The target is the phosphonate C-P lyase system protein PhnG from Acidithiobacillus.

Target sequence: MRFDETSANSTNLTSMRAHWISELAHAMFSDLADAVADAVAGVERWPEFTSINSPETGLIMVHGRMGGLGDPFPLGESTVTRCTVQDDQGYMGLAYVLGDSLAHAEIAAKLDALLQHPEWQSSLWDRIIVPLMILRTDREAQTKQENQNSRVQFFTMETMRS

Starting minibinder sequence: LKLKTKPFRFRTKDGDIIESSIVADYEKMAIGVELSNGQSAYIEFDDIPKNGDDRRKIEIELDFEIVEEL

Predicted starting complex, target first:
């Protein structure tokens, strides 16, 4: 195992759960929606969810300052959408995704909760997380090739939609 | 375990190019900035206010002067 057992519950949650939270956040929404549709086929009952924090988009701004005395210089900004839900069996799911998609954050948070259920974890991992990892890896390989072969291009929200 | 924005690019006074990316780090459960020179700064997701404040500020100290955005 890669992790120290001194805080087994906290350590296990951090490593494995951080991985699936990351993959859900990395996914293109269309890929996530397709994976969810496939995984829920044939399931008769899903837990009910309550919003602890409804989906909400905020703005993160970054500034730099030379030597602590200069005026702040803007170094970038991004939207971040968060959501926290709890299901009717007490599992709490959360999502923090870059961008402004409320639906993406909500689905990611619900899946984080479902992935914590022992009866769902293996199936959802295999049917949602693994395919999303493959798709993400393919996208990252393509972006790396494009950057090495040509000038860096900025993709807009419209070019990233599917 | 990190999700990054497309980098913002800047030129320093000495002619170097510095890239800045906003990064969600899911191992740390934090959001921050990473510069191409190795500097970074983060705040934890849990430290983000819940009250509808739509602005989060991250500041980082630089040892160089930026003269333009590319």
């Amino acid at each position: 195992m890669r992790f120290d057992e001194t805080s087994a519950n906290s350590t296990n949650l951090t490593s494995m759960r951080a991985h699936w939270i990351s993959e859900l956040a990395h996914a293109m929404f269309s890929d996530l929606a397709d994976a969810v549709a496939d995984a829920v086929a044939g399931v008769e009952r899903w837990p009910e969810f309550t919003s602890i924090n409804s989906p909400e988009t905020g703005l993160i701004m970054v500034h730099g300052r030379m030597g602590g005395l200069g005026d702040p210089f803007p170094l970038g900004e991004s939207t971040v959408t968060r959501c926290t839900v709890q299901d009717d069996q007490g599992y709490m799911g959360l999502a923090y995704v870059l961008g402004d998609s409320l639906a993406h954050a909500e689905i990611a948070a619900k899946l984080d909760a479902l992935l914590q259920h022992p009866e769902w974890q293996s199936s959802l991992w295999d049917r949602i997380i693994v395919p999303l990892m493959i798709l993400r890896t393919d996208r990252e390989a393509q972006t790396k090739q494009e950057n090495q072969n040509s000038r860096v291009q900025f993709f807009t929200m419209e070019t990233m939609r599917s | 375990l990190k999700l990054k924005t497309k980098p913002f690019r800047f030129r320093t006074k000495d002619g170097d190019i510095i890239e800045s990316s906003i990064v969600a780090d899911y191992e740390k459960m934090a959001i921050g900035v990473e510069l191409s020179n190795g500097q970074s700064a983060y705040i934890e997701f849990d430290d983000i206010p819940k009250n509808g404040d739509d602005r989060r500020k991250i500041e980082i100290e630089l040892d160089f002067e930026i003269v333009e955005e590319l």

All structures and binding changes described here are computed predictions, not experimental observations.

## Mutant 1: I31V, I60V, F64I

Together, I31V, I60V and F64I in the binder leave predicted binding about where it is in the starting design, our first reference. Val31 still meets the target's Ile60 but no longer reaches its Val80. Binder position 60 keeps its backbone hydrogen bonds to target His63 and Arg65, which need no particular side chain, and position 64 only grazes the target either way.

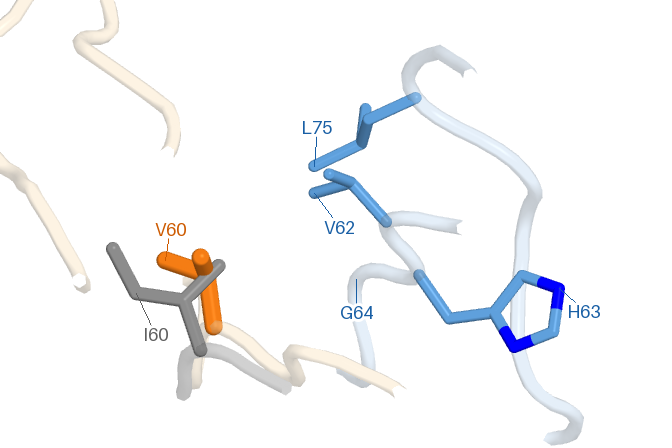
I60V beside target Val62, His63 and Gly64, with the old side chain in gray, the new one in orange and target residues in blue. Throughout, dashed lines are the polar contacts of just the one model drawn; the text counts only contacts that most of the models share.

## Mutant 2: K2Q, I58Y, I66F

K2Q, I58Y and I66F make predicted binding weaker. Tyr58 loses a backbone hydrogen bond to target His63, Gln2 has no lasting partner, and Phe66 adds contact with target Met66. The binder also shifts, separating its Leu3 from target Leu98 and its Leu62 from target Gly64. The new rings may be too bulky, though no replacement can be blamed individually.

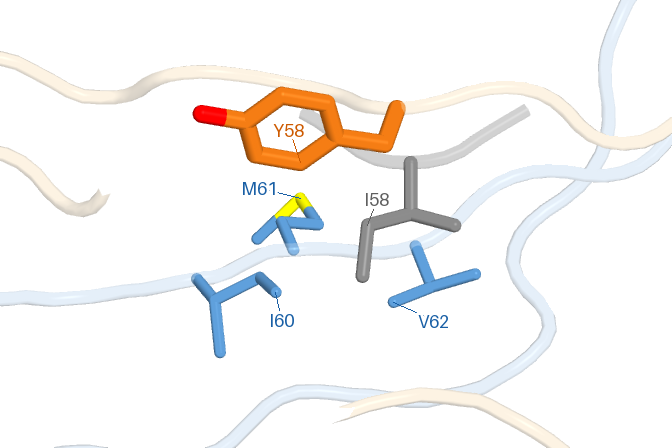
I58Y with target Ile60, Met61 and Val62.

## Mutant 3: L1K, F8D, F64W

The modelled interaction between the target and the L1K, F8D, F64W mutant is essentially unaffected. Lys1 gives up leucine's contacts with target Ala18 and His19, Asp8 only brushes target Gly76 where phenylalanine rested, and Trp64 stays peripheral. The lost contacts seem to contribute little.

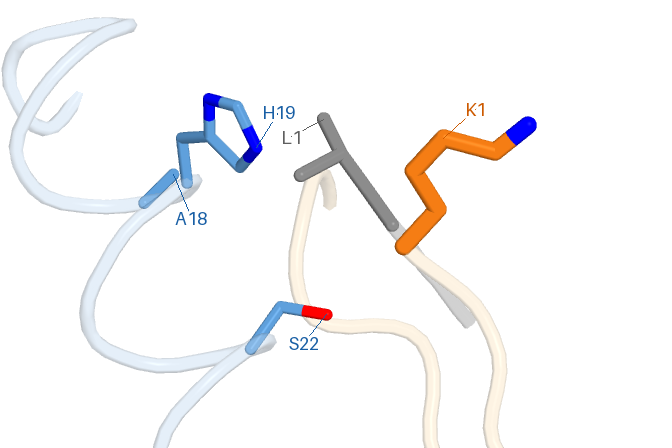
L1K near target Ala18, His19 and Ser22.

## Mutant 4: L1M

L1M is probably indistinguishable from the reference in predicted binding. Methionine lies against Ser22 on the target helix, where leucine touched Ala18 and His19. The binder's N-terminus appears to accept either arrangement.

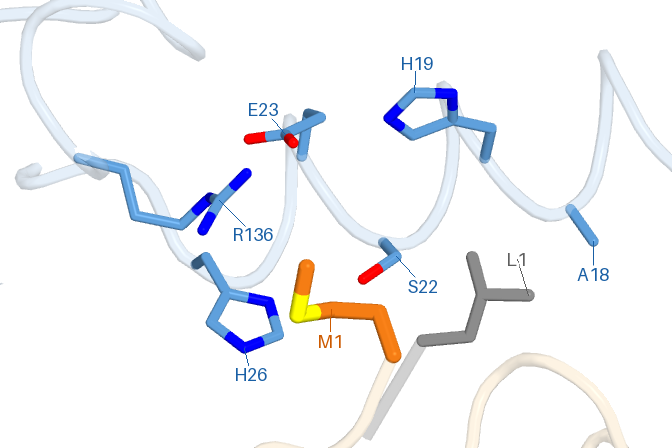
L1M along the target helix carrying Ala18, His19 and Ser22.

## Mutant 5: F10G

F10G in the binder leaves computed binding roughly as is. Removing the ring ends its contacts with target Phe73 and Leu75, but the binder's Phe8 takes up both, while its Ile22 covers Phe8's former partner, target Gly76. Neighbors filling in may explain why losing so large a side chain is tolerated.

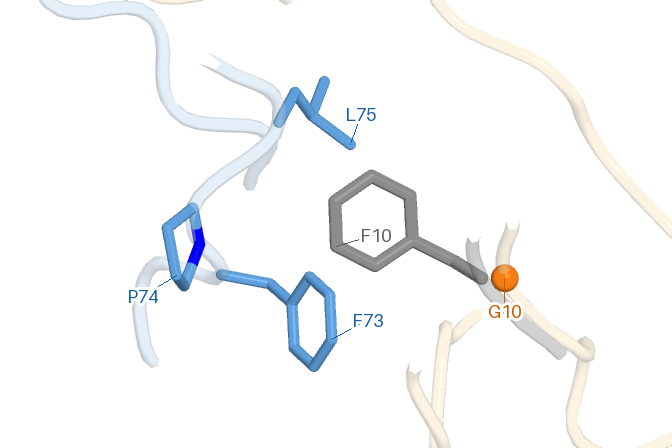
F10G opposite target Phe73, Pro74 and Leu75.

## Mutant 6: I66M

I66M makes predicted binding no different. In this binder loop, isoleucine and methionine both rest on target Phe73, so a flexible nonpolar chain seems to serve as well as a branched one.

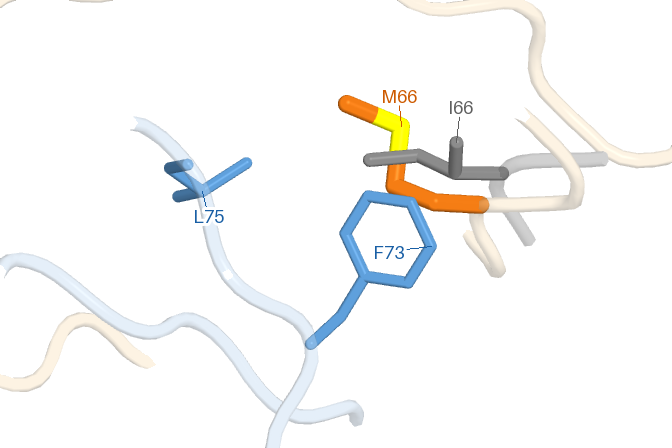
I66M with target Phe73 and Leu75.

## Mutant 7: D46G, R56N, E59G

The target's interaction with the D46G, R56N, E59G mutant is predicted to hold steady. Binder position 56 trades a backbone hydrogen bond with target Met61 for a bond to the backbone of target Leu59. The two acidic residues hardly reached the target, so glycine has little contact to remove.

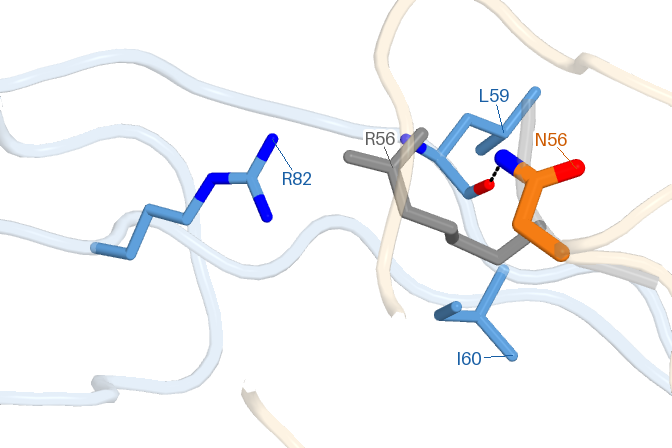
R56N near target Leu59, Ile60 and Arg82.

## Mutant 8: I22N, R56F, I66W

With I22N, R56F and I66W, expected binding is far looser than in the reference, and the binder cannot be placed reliably. Previously, Ile22 lay against target Val62 and Ser78, Arg56 paired with the backbone of target Met61, and Ile66 met target Phe73. A polar asparagine facing valine is a plausible cause, but either large ring could also be responsible.

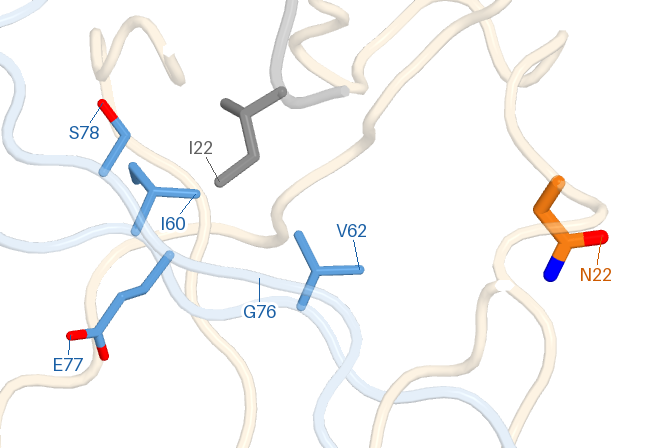
I22N, with the mutant laid onto the reference pose, beside target Ile60, Val62 and Ser78.

## Mutant 9: D54K

D54K in the binder strengthens predicted binding, and this mutant becomes the reference. Asp54 only skimmed target Leu59. Lys54 forms a backbone hydrogen bond with that residue and lies along target Glu56, making a salt bridge. Nearby, binder Asn51 gains a backbone hydrogen bond to the same glutamate.

Replacing a negative charge near an acidic residue plausibly helps this loop settle onto the target. The gain comes even though binder Lys50 now sits close to the like-charged target Arg82 and binder Tyr26 stops packing against target Tyr96.

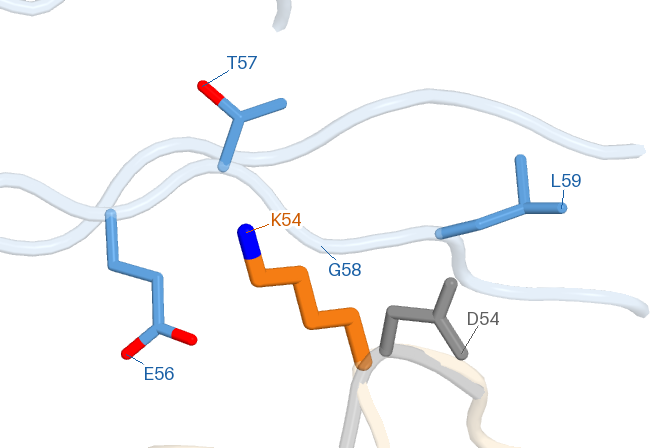
D54K alongside target Glu56, Thr57, Gly58 and Leu59.

## Mutant 10: L3Y, M29Q, E69Q

L3Y, M29Q and E69Q make no clear difference to modelled binding. Tyr3 keeps leucine's contacts with target His26 and Leu98, position 29 switches from target Tyr96 to Leu13, and position 69 loses a faint touch on target Phe73. There appears to be room for a ring at binder position 3.

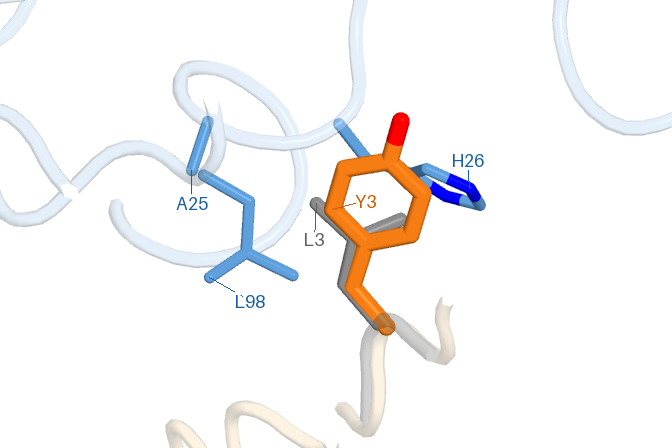
L3Y with target Ala25, His26 and Leu98.

## Mutant 11: L1R, A24I, R56V

The predicted interaction benefits from L1R, A24I and R56V, and all three pass into the new reference. Where Ala24 reached only target Leu98, Ile24 also contacts Val80, Tyr96 and Val97. Arg1 hydrogen-bonds to target His19, and Val56 preserves the backbone pairing with target Leu59 and Met61. Surrounding contacts rearrange, with binder Ile31 moving from target Val80 to Tyr96.

Better filling of a hydrophobic patch by Ile24 is an attractive explanation, and valine generally suits strands, but the three contributions are not separated.

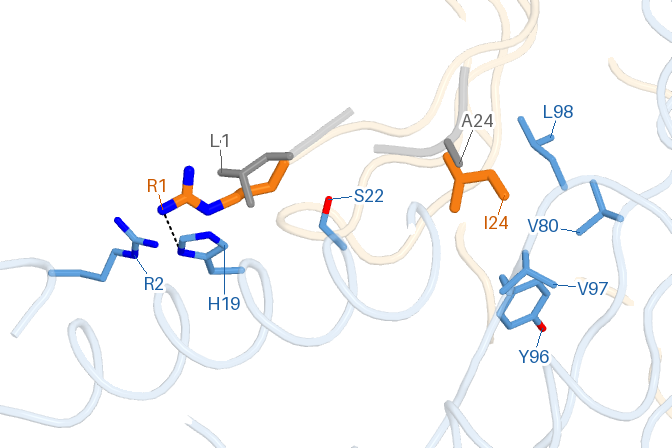
L1R and A24I with target His19, Ser22, Val80, Tyr96 and Leu98.

## Mutant 12: L3Y, L62Q, I66Y

The L3Y, L62Q, I66Y mutant is predicted to bind far more loosely than the reference. Tyr3 and Tyr66 keep their predecessors' partners, while Gln62 loses a backbone hydrogen bond to target Gly67 and picks up target Phe73. Binder Phe10 leaves that ring, and binder Ile24 leaves target Val80.

Because L3Y was tolerated in mutant 10, suspicion falls on the other two replacements. Added polarity and bulk may disturb the packing around target Phe73.

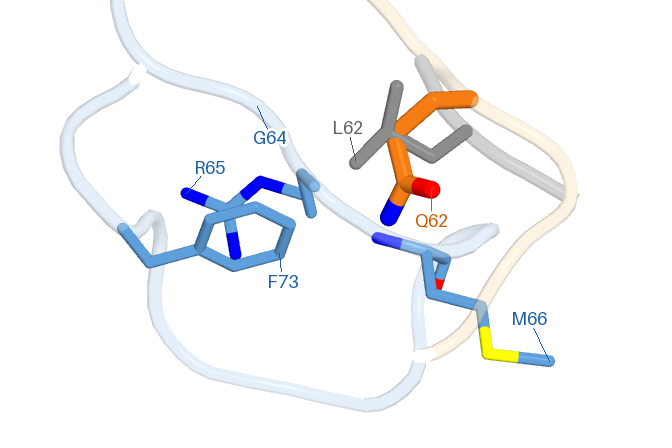
L62Q among target Gly64, Arg65, Met66 and Phe73.

## Mutant 13: R1M, I24L, K50D

R1M, I24L and K50D in the binder leave expected binding much the same. Met1 touches target His19 without arginine's hydrogen bond. Leu24 retains target Tyr96, Val97 and Leu98, while binder Ile31 takes over target Val80. Asp50 removes the positive charge beside target Arg82, yet the combination gains nothing, so that repulsion may be minor or its relief offset.

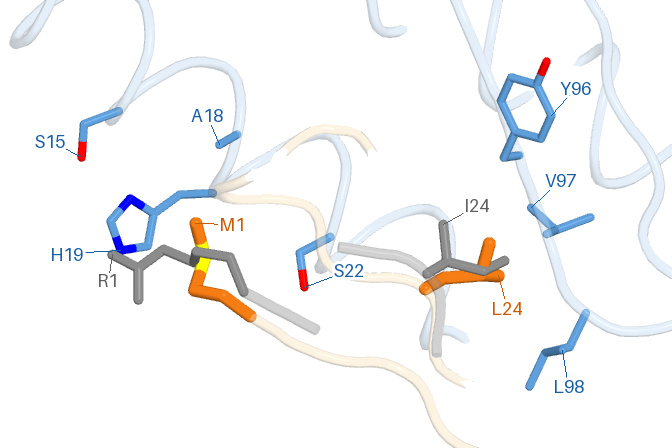
I24L and R1M with target Ala18, His19, Tyr96, Val97 and Leu98.

## Mutant 14: F8Y, I22E, K54R

F8Y, I22E and K54R make computed binding much weaker, and no dependable bound structure emerges. In the reference, Ile22 sits against target Ile60, Val62, Glu77 and Ser78, an unwelcoming place for a negative charge. The other replacements are conservative, preserving a ring where Phe8 met target Gly76 and a positive charge where Lys54 met target Glu56. I22E is therefore the likeliest cause, though it is not tested alone.

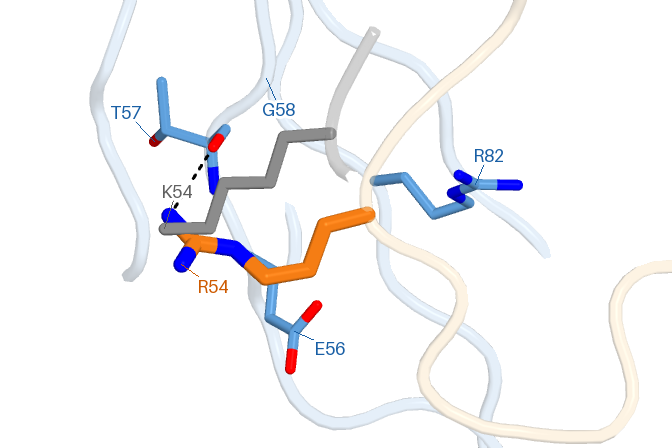
K54R near target Glu56, Thr57, Gly58 and Arg82.

## Mutant 15: D53F

The modelled interaction benefits from D53F, which becomes part of the reference. Asp53 had no consistent contact with the target. Phe53 nestles against target Glu56, Thr57 and Gly58 and extends to Val80, Thr81, Arg82 and Tyr96, while binder Lys50 gains a backbone hydrogen bond to target Arg82.

Here a single replacement earns the credit. The ring probably buries a stretch of sheet that a small, charged aspartate could not, outweighing contacts lost elsewhere with target Leu75 and Tyr96.

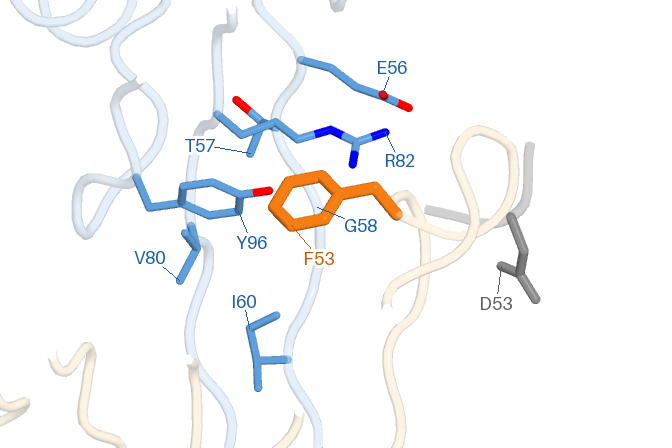
D53F, with the old binder laid onto the new pose, among target Glu56, Gly58, Val80, Arg82 and Tyr96.

## Mutant 16: K54E

In predicted binding, K54E is probably indistinguishable from the reference. Glu54 loses contact with target Glu56 but keeps the backbone hydrogen bond to target Leu59. This tempers a simple charge explanation for D54K: with Phe53 present, position 54 need not be positive, perhaps because the ring now holds the loop in place.

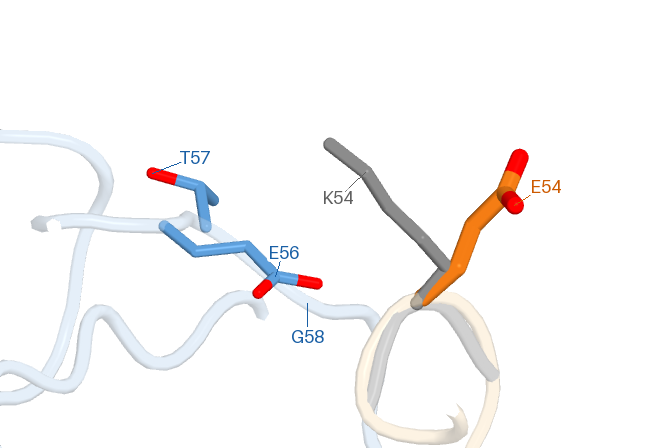
K54E beside target Glu56, Thr57 and Gly58.

## Mutant 17: K50N

K50N in the binder leaves modelled binding about as is. Asn50 retains the backbone hydrogen bond to target Arg82 and adds a hydrogen bond to target Asn53. Such bonds often just replace bonds to water, which may be why this one brings no clear gain.

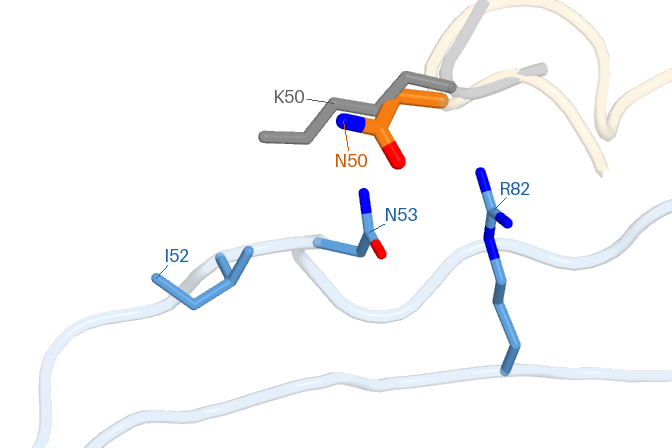
K50N near target Ile52, Asn53 and Arg82.

## Mutant 18: L3Q, K4Y, R55E

L3Q, K4Y and R55E make little difference to predicted binding. Gln3 keeps leucine's contacts and adds hydrogen bonds to the backbone of target Ala25 and Leu98. Tyr4 remains marginal, and Glu55 leans on target Met61 as arginine did, although binder Glu59 stops packing against target Arg65. These strand positions seem to accept varied chemistry.

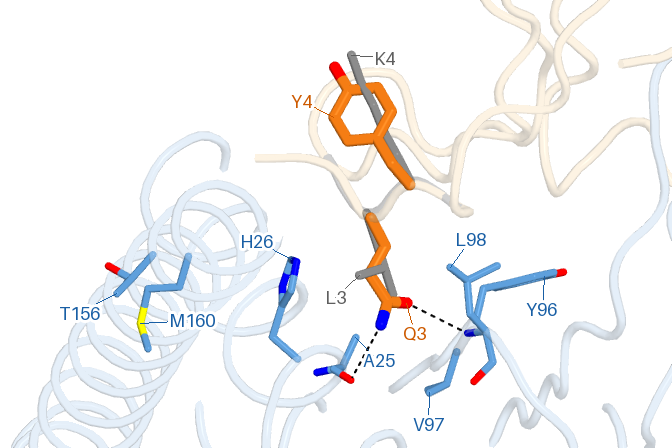
L3Q and K4Y with target Ala25, His26 and Leu98.

## Mutant 19: K57Y

The computed interaction between the target and the K57Y mutant is largely unaffected. Lys57 lay against target Met61, whereas Tyr57 rests on His63 further along the same strand, apparently an even trade. The reference keeps its lysine.

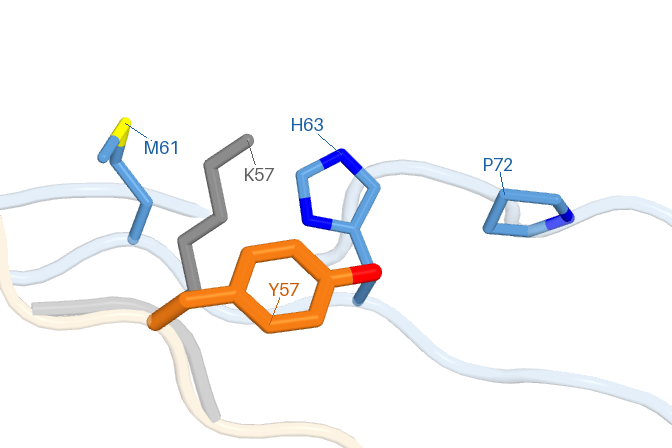
K57Y with target Met61, His63 and Pro72.

## What the predictions favor

The best design overall is mutant 15, which carries L1R, A24I, D53F, D54K and R56V and is predicted to bind far better than the start.

Its sequence: RKLKTKPFRFRTKDGDIIESSIVIDYEKMAIGVELSNGQSAYIEFDDIPKNGFKRVKIEIELDFEIVEEL

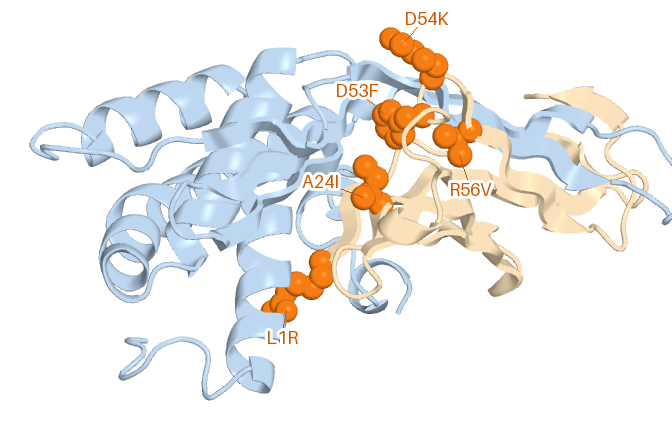
The whole final complex, with the target in pale blue, the binder in pale orange and side chains that differ from the start as orange spheres.

The predictions favor a binder that pairs its backbone, from position 54 to 62, with the target strand running from Leu59 to Arg65. Several side chains along this stretch can vary. Just before it, phenylalanine is favored at binder position 53, covering the target sheet around Val80 and Tyr96. Lysine improves on aspartate at 54, although glutamate does about as well once Phe53 is present.

The binder's sheet appears to need nonpolar side chains at its center: isoleucine at 22 against target Val62, and isoleucine or leucine at 24 against target Tyr96 and Leu98. Leucine at binder position 62 and isoleucine or methionine at 66 suit the region around target Gly64 and Phe73, while binder positions 1, 3 and 50 are permissive.

The predictions argue against polar or charged residues at binder position 22, glutamine at 62, and aromatic rings at 58 or 66, with the caution that each was seen only alongside other replacements.